The target was the HPt domain-containing protein from Glaciimonas sp. PCH181: MGAKTMMENAEENTGPDAELALLIQALGRDYADKLPAKFAQMFAALQNVRDNLDNALKRKEAVSELFHLLHSLSGSAGSFGFNTLGAQARQLEHKMTATMAADVWSESALTELRVGLSELEAHLPVMTIANPQQQDA

The starting nanobody, numbered sequentially along its chain, was: QVQLVQSGGGLVQAGGSLRLSCAASVRISSLYRIGWYRQAPGKQRELVADISGDGDIYYADSGKGRFTISRDNAKNTVYLQMNRLKPEDTAVYYCHALLPSTLFSTAWGQGTQVTVSS

Structure prediction before any mutation:
Amino acid sequence: MGAKTMMENAEENTGPDAELALLIQALGRDYADKLPAKFAQMFAALQNVRDNLDNALKRKEAVSELFHLLHSLSGSAGSFGFNTLGAQARQLEHKMTATMAADVWSESALTELRVGLSELEAHLPVMTIANPQQQDA
Amino acid sequence: QVQLVQSGGGLVQAGGSLRLSCAASVRISSLYRIGWYRQAPGKQRELVADISGDGDIYYADSGKGRFTISRDNAKNTVYLQMNRLKPEDTAVYYCHALLPSTLFSTAWGQGTQVTVSS
């Protein structure tokens, strides 16, 4: 075991990469702290879709809000260390975009989206509990 | 306002290949997503594959591993390469785009029949 090898390993363990990892972890915690509010907004937007089925403009406004919230979640979660959440949000986003394409907002379609949001939100406790298994935390 | 013009499709034997094309009247990078849906007789229209303006690709399970979506930004065109086709892939294939606007808007291509004989 040479001095160069030990110094090289020590530099990798304590250098700028370690500082960057700590910063990313802090940003990930801040991102996670905002998720409950984001889910509340998504559930409210979905309810607004249901409440405005007979008003095409207001329905489209509510659909747009829900889509953009879900799209933002699916696109950003991985960047903040929540790869599993991001991947699962992307799956729900595809169901959302398929419903938007059909433009049929039946009770069954609304229920499937609500259940999907609930299942997605349920993963938030998993991020804090399953530390060795979670790459998103 | 966005026009999607499809080409490709037709009759092919099981195990064969087809390539579908969809030319958009706008740049692909300006779309939220663009891709293909299909509708088999007696079934509802279902997502096959799509790609975002930033290049994020999604494949539905029915074609995963056999179908490849790609794009040519210079031609404003997306392609669906379909390999190892099965009779169950017989359907009308529709190009679909989700576009930014004040809220959002959608566009559909005219549809292309794909028939896979056994």
């Amino acid at each position: 075991m040479g001095a160069k090898t030990m110094m090289e390993n020590a530099e990798e363990n304590t250098g700028p990469d370690a500082e960057l990892a700590l910063l990313i972890q802090a940003l990930g915690r801040d991102y996670a702290d905002k998720l409950p509010a984001k889910f509340a907004q998504m559930f409210a937007a979905l309810q607004n879709v249901r409440d405005n089925l007979d008003n095409a403009l207001k329905r489209k406004e509510a659909v747009s809000e829900l889509f953009h919230l879900l799209h933002s979640l699916s696109g950003s979660a991985g960047s903040f260390g929540f790869n599993t959440l991001g991947a699962q949000a992307r799956q729900l986003e595809h169901k959302m975009t398929a419903t938007m394409a059909a433009d049929v907002w039946s009770e069954s379609a609304l229920t499937e989206l609500r259940v999907g949001l609930s299942e997605l939100e349920a993963h938030l406790p998993v991020m804090t509990i399953a530390n060795p298994q979670q790459q998103d935390a | 306002q966005v026009q999607l013009v499809q080409s490709g499709g037709g009759l092919v034997q099981a195990g064969g290949s087809l390539r579908l094309s969809c030319a958009a009247s706008v740049r692909i990078s300006s779309l939220y997503r663009i891709g293909w849906y299909r509708q088999a007789p007696g079934k509802q229209r279902e997502l096959v594959a799509d790609i975002s303006g930033d290049g994020d690709i999604y494949y539905a399970d029915s074609g995963k591993g056999r179908f490849t979506i790609s794009r040519d930004n210079a031609k404003n065109t997306v392609y669906l390469q379909m390999n190892r086709l099965k009779p169950e892939d017989t359907a009308v294939y529709y190009c679909h785009a989700l576009l930014p606007s004040t809220l959002f808007s959608t566009a559909w291509g005219q549809g292309t029949q794909v028939t896979v004989s056994s």

All structures and outcomes here are computed predictions, unconfirmed by measurement.

## Candidate 1

D56Y/T106N improved predicted affinity and became the best design so far. In CDR2, Y56 gave up a salt bridge to target R90 but still rested against it. In CDR3, where threonine had made no lasting contact, N106 hydrogen-bonded to the target's M100 backbone. Binder R33 and D50 also engaged target H94. Together, these gains probably outweighed the lost charge pair.

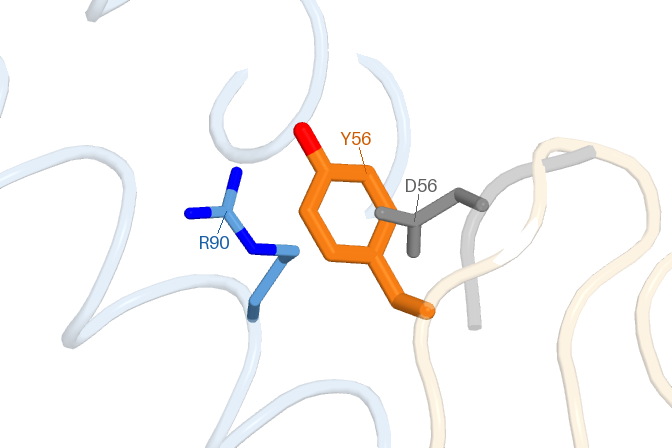
D56Y beside target R90, with the old side chain gray, the new one orange and the target blue. Here and below, any dashes link polar atoms that lie close in one sampled model; the text goes by what most predictions agree on, which may be fewer bonds.

## Candidate 2

With Y58L/F104Y, the complex was predicted to form less readily. L58 in CDR2 still touched target H94, and Y104 in CDR3 kept phenylalanine's contacts with target K60, V63, S64 and M100. The contacts did not explain the decline.

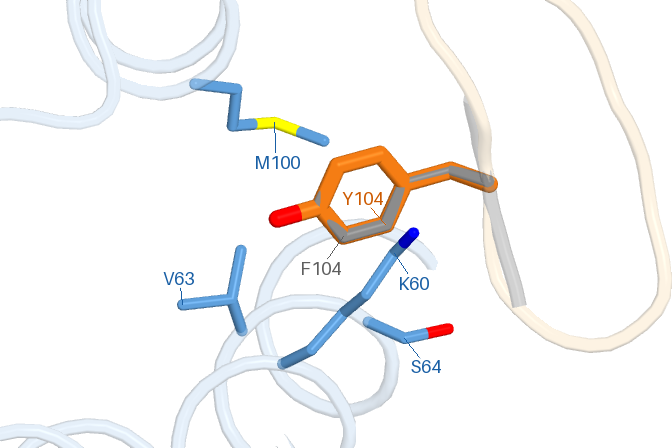
F104Y among target K60, V63, S64 and M100.

## Candidate 3

Y58L/L103D likely disfavored complex formation strongly, and no reliable binding arrangement emerged. The binder's L103, in CDR3, had lain against target K60, E61 and S64. Aspartate may have sacrificed nonpolar contact and repelled E61, though its effect was not isolated.

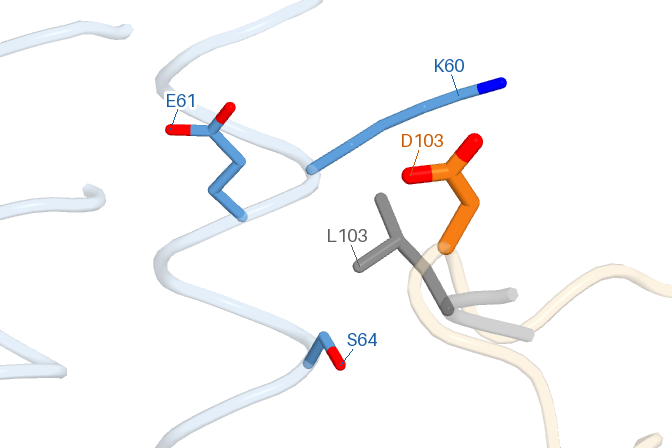
L103D with target K60, E61 and S64.

## Candidate 4

Y56F/Y58L sharply weakened predicted affinity, leaving the binder's placement uncertain. These CDR2 tyrosines had met target R90 and H94. Removing both hydroxyls perhaps left the loop poorly suited to that polar patch.

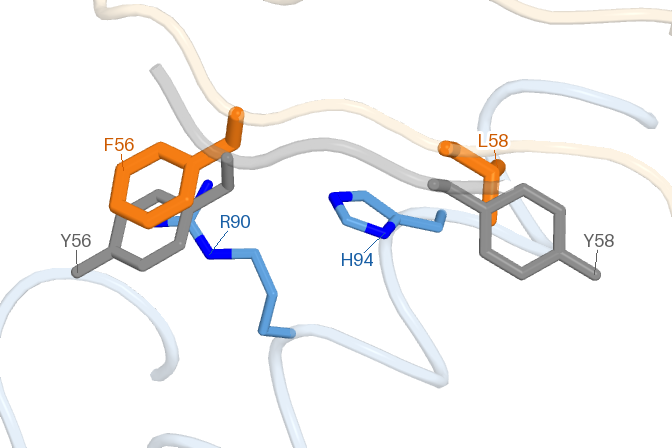
Y56F/Y58L with target R90 and H94.

## Candidate 5

Once the binder carried H96Q/N106V in CDR3, the complex was expected to form far less readily, with no dependable geometry. Binder H96 had touched target A101, and N106 had bonded to the target's M100 backbone. Valine's side chain cannot make that bond, which may have contributed.

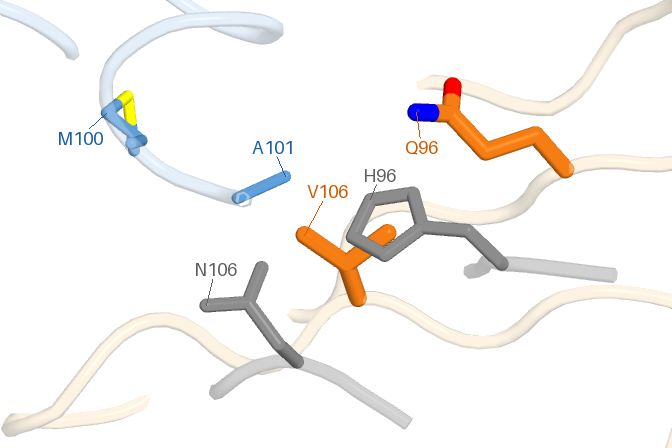
H96Q/N106V with target M100 and A101.

## Candidate 6

R33F/D50N/F104L likely disfavored complex formation. F33 in CDR1 reached additionally to target F67 and E93, but N50 in CDR2 lost the hydrogen bond to target H94. L104 shifted its packing from target K60 and V63 toward F67 and H68, and binder N106 lost its bond. The new contacts apparently did not compensate.

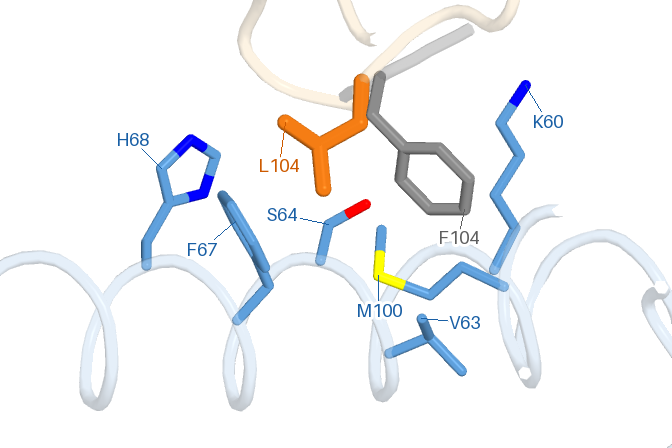
F104L among target K60, V63, S64, F67, H68 and M100.

## Candidate 7

For R33L/H96I, predicted affinity fell steeply, and the binder could not be placed with confidence. Its R33 had lain along target H94 and T97, and its H96 against A101. Branched, nonpolar replacements may have fitted these sites poorly.

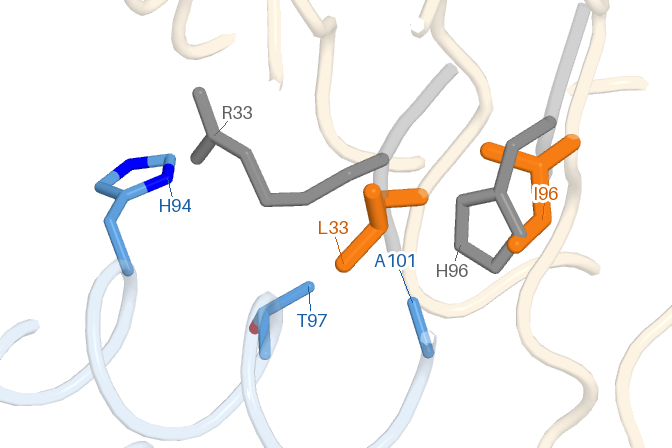
R33L/H96I with target H94, T97 and A101.

## Candidate 8

With H96R/L98V/L103F, all in CDR3, the complex was predicted to form much less readily, and its structure was unresolved. Binder L98 had covered target F67, T97 and M100. Valine may have fallen short there, or the larger residues at 96 and 103 may have crowded the interface.

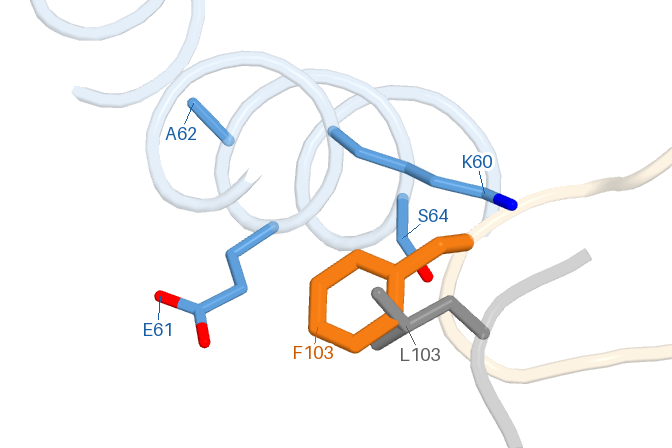
L103F laid onto the earlier design's pose, near target K60, E61, A62 and S64.

## Candidate 9

Y32L/L98A likely hindered complex formation severely, and no convincing pose remained. In CDR1, Y32 had touched target F67 and H71 and hydrogen-bonded to H68. Shrinking it along with binder L98 plausibly removed too much cover from target F67.

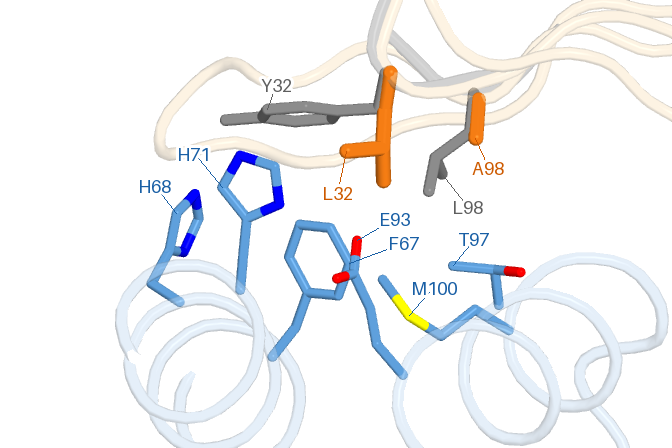
Y32L/L98A laid onto the earlier design's pose, near target F67, H68, H71, T97 and M100.

## Candidate 10

R33L/Y58H/L98D greatly weakened modelled affinity, and the binder sat differently. L33 moved to target H71 and G75, H58 to H71 and R90, and D98 bonded to target S72. Burying a charge against target F67 and M100 would be costly, which may have encouraged the move.

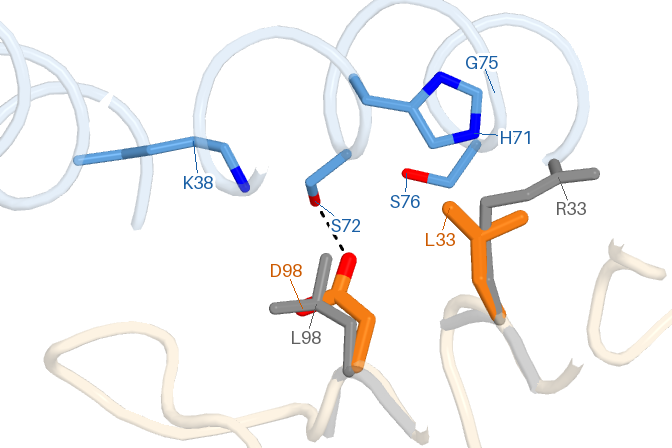
R33L/L98D with the old binder laid onto the new pose, near target K38, H71, S72, G75 and S76.

## Candidate 11

After Y56E/Y58L/F104V, the complex was expected to form about as readily, so candidate 1 remained the best design so far. E56 hydrogen-bonded to target H94 as binder R33 and D50 let go of it. The smaller V104 lost target K60 and V63 but bonded through its backbone to S64. Gains and losses seemingly balanced.

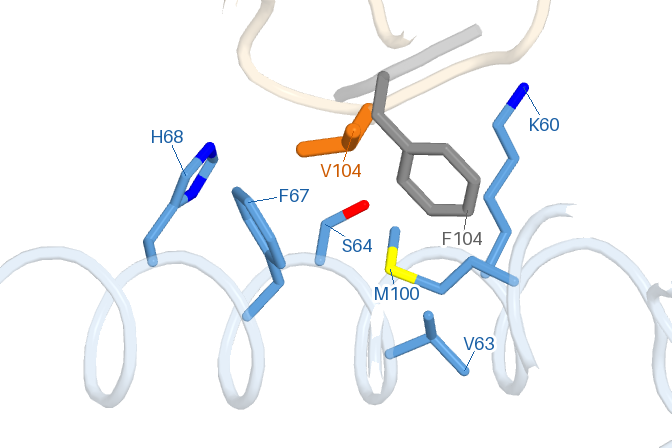
F104V among target K60, V63, S64, F67, H68 and M100.

## Candidate 12

Y32F/Y58L likely disfavored complex formation by a wide margin. F32 stayed against target F67 and H71 but, lacking the hydroxyl, no longer bonded to H68. L58 still touched target H94, while binder D50 lost its bond there. Other contacts appeared, so the size of the drop was not readily explained.

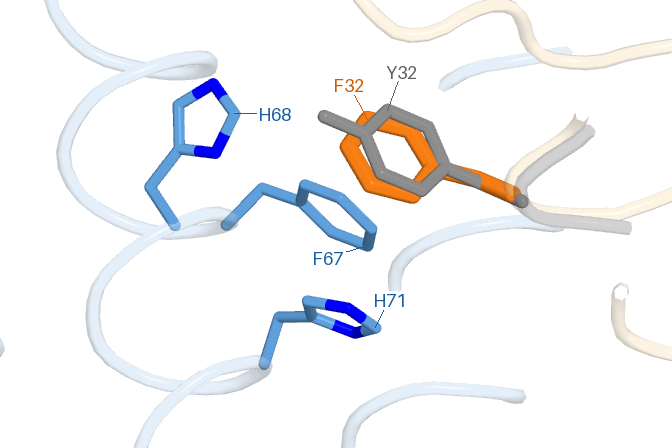
Y32F with target F67, H68 and H71.

## Candidate 13

Y32I/F104W improved predicted affinity and was carried forward. I32 kept only the contact with target F67. W104 retained phenylalanine's contacts, reached target D103 and added a hydrogen bond to the K60 backbone, while binder N106 gained one to the target's A101 backbone. Tryptophan's larger ring and NH donor plausibly helped, although neither substitution was tested alone.

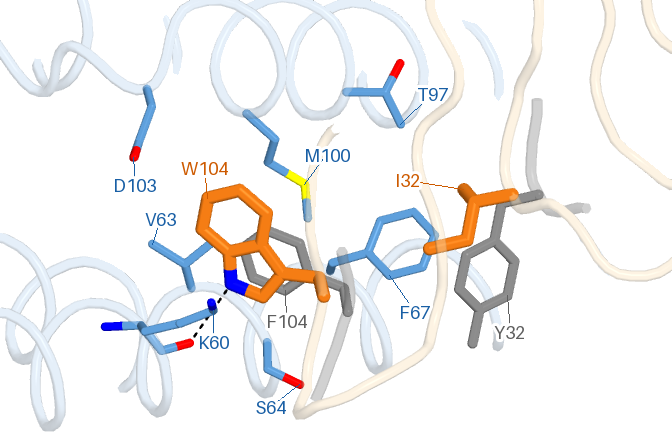
Y32I/F104W with target K60, V63, S64, F67, M100 and D103.

## Candidate 14

With D50Q/W104Q, the complex was predicted to form far less readily, and no trustworthy placement was found. Binder D50 had bonded to target H94, while W104 had spanned target V63 and M100. Glutamine probably could not replace that broad ring, though either change could have mattered.

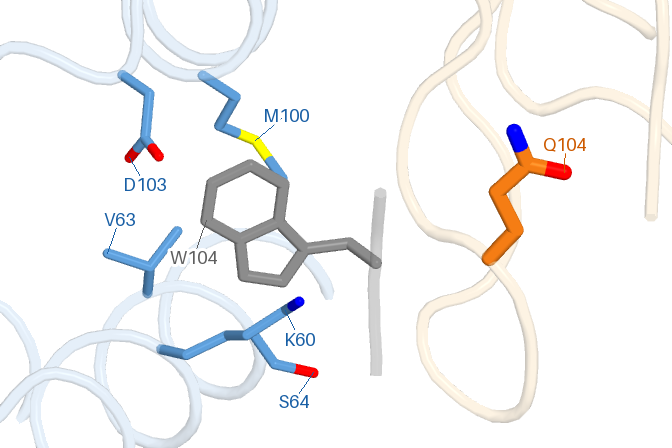
W104Q laid onto the earlier design's pose, near target K60, V63, S64, M100 and D103.

## Candidate 15

Y58L/N106V likely disfavored complex formation. L58 left target H94 and merely grazed A98, while V106 lost the hydrogen bonds to the target backbone at M100 and A101. Both sites seemed better served by polar groups.

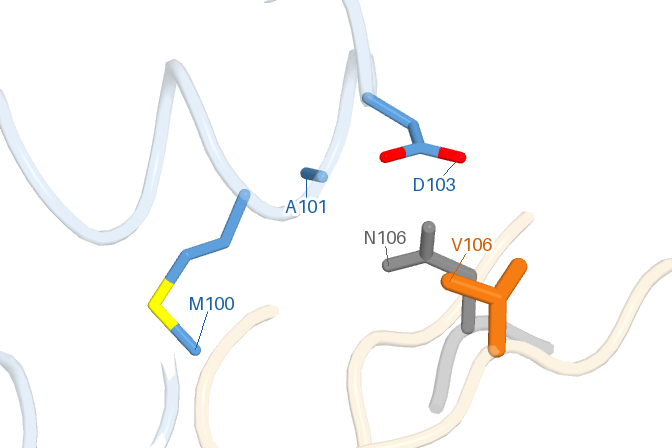
N106V with target M100, A101 and D103.

## Candidate 16

Y56D/Y58N/L103P raised predicted affinity and was kept. The restored D56 stayed against target R90, and both it and N58 hydrogen-bonded to target H94, which binder R33 and D50 released. P103 touched target K60 and S64 but no longer E61. Short polar side chains may have suited the histidine, and proline may have stiffened CDR3, but their effects could not be separated.

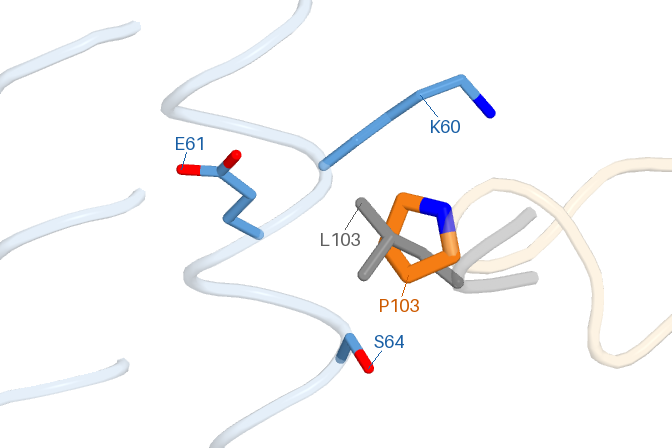
L103P with target K60, E61 and S64.

## What the predictions favored

Candidate 16 was the best overall. Carrying Y32I/Y58N/L103P/F104W/T106N, it was predicted to bind far better than the starting design, through a confidently modelled interface.

Its sequence was: QVQLVQSGGGLVQAGGSLRLSCAASVRISSLIRIGWYRQAPGKQRELVADISGDGDINYADSGKGRFTISRDNAKNTVYLQMNRLKPEDTAVYYCHALLPSTPWSNAWGQGTQVTVSS

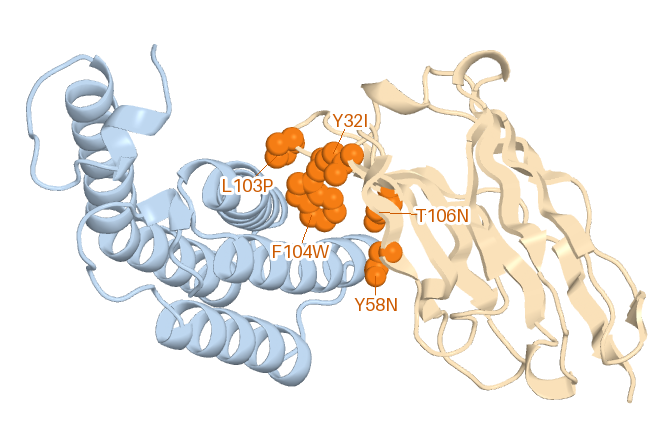
The final complex, with the target pale blue, the binder pale orange and side chains that differ from the start as orange spheres.

In CDR3, the predictions favored a large aromatic at 104, best of all tryptophan, against target K60, V63, S64 and M100, with proline accommodated at 103. They also favored asparagine at 106 to bond with the target backbone, and leucine at 98 against target T97 and M100. Binder Y37, H96 and W108 placed rings around target A101.

In the other loops, they favored short hydrogen-bonding residues at 56 and 58 facing target H94, arginine at 33 beside target T97, and a hydrophobic contact from 32 to target F67.

They argued against leucine at 58, valine at 106, glutamine at 104, aspartate at 103, a smaller or charged residue at 98, and replacing binder R33 or H96. Every substitution came with others, so these preferences remain inferences from combinations.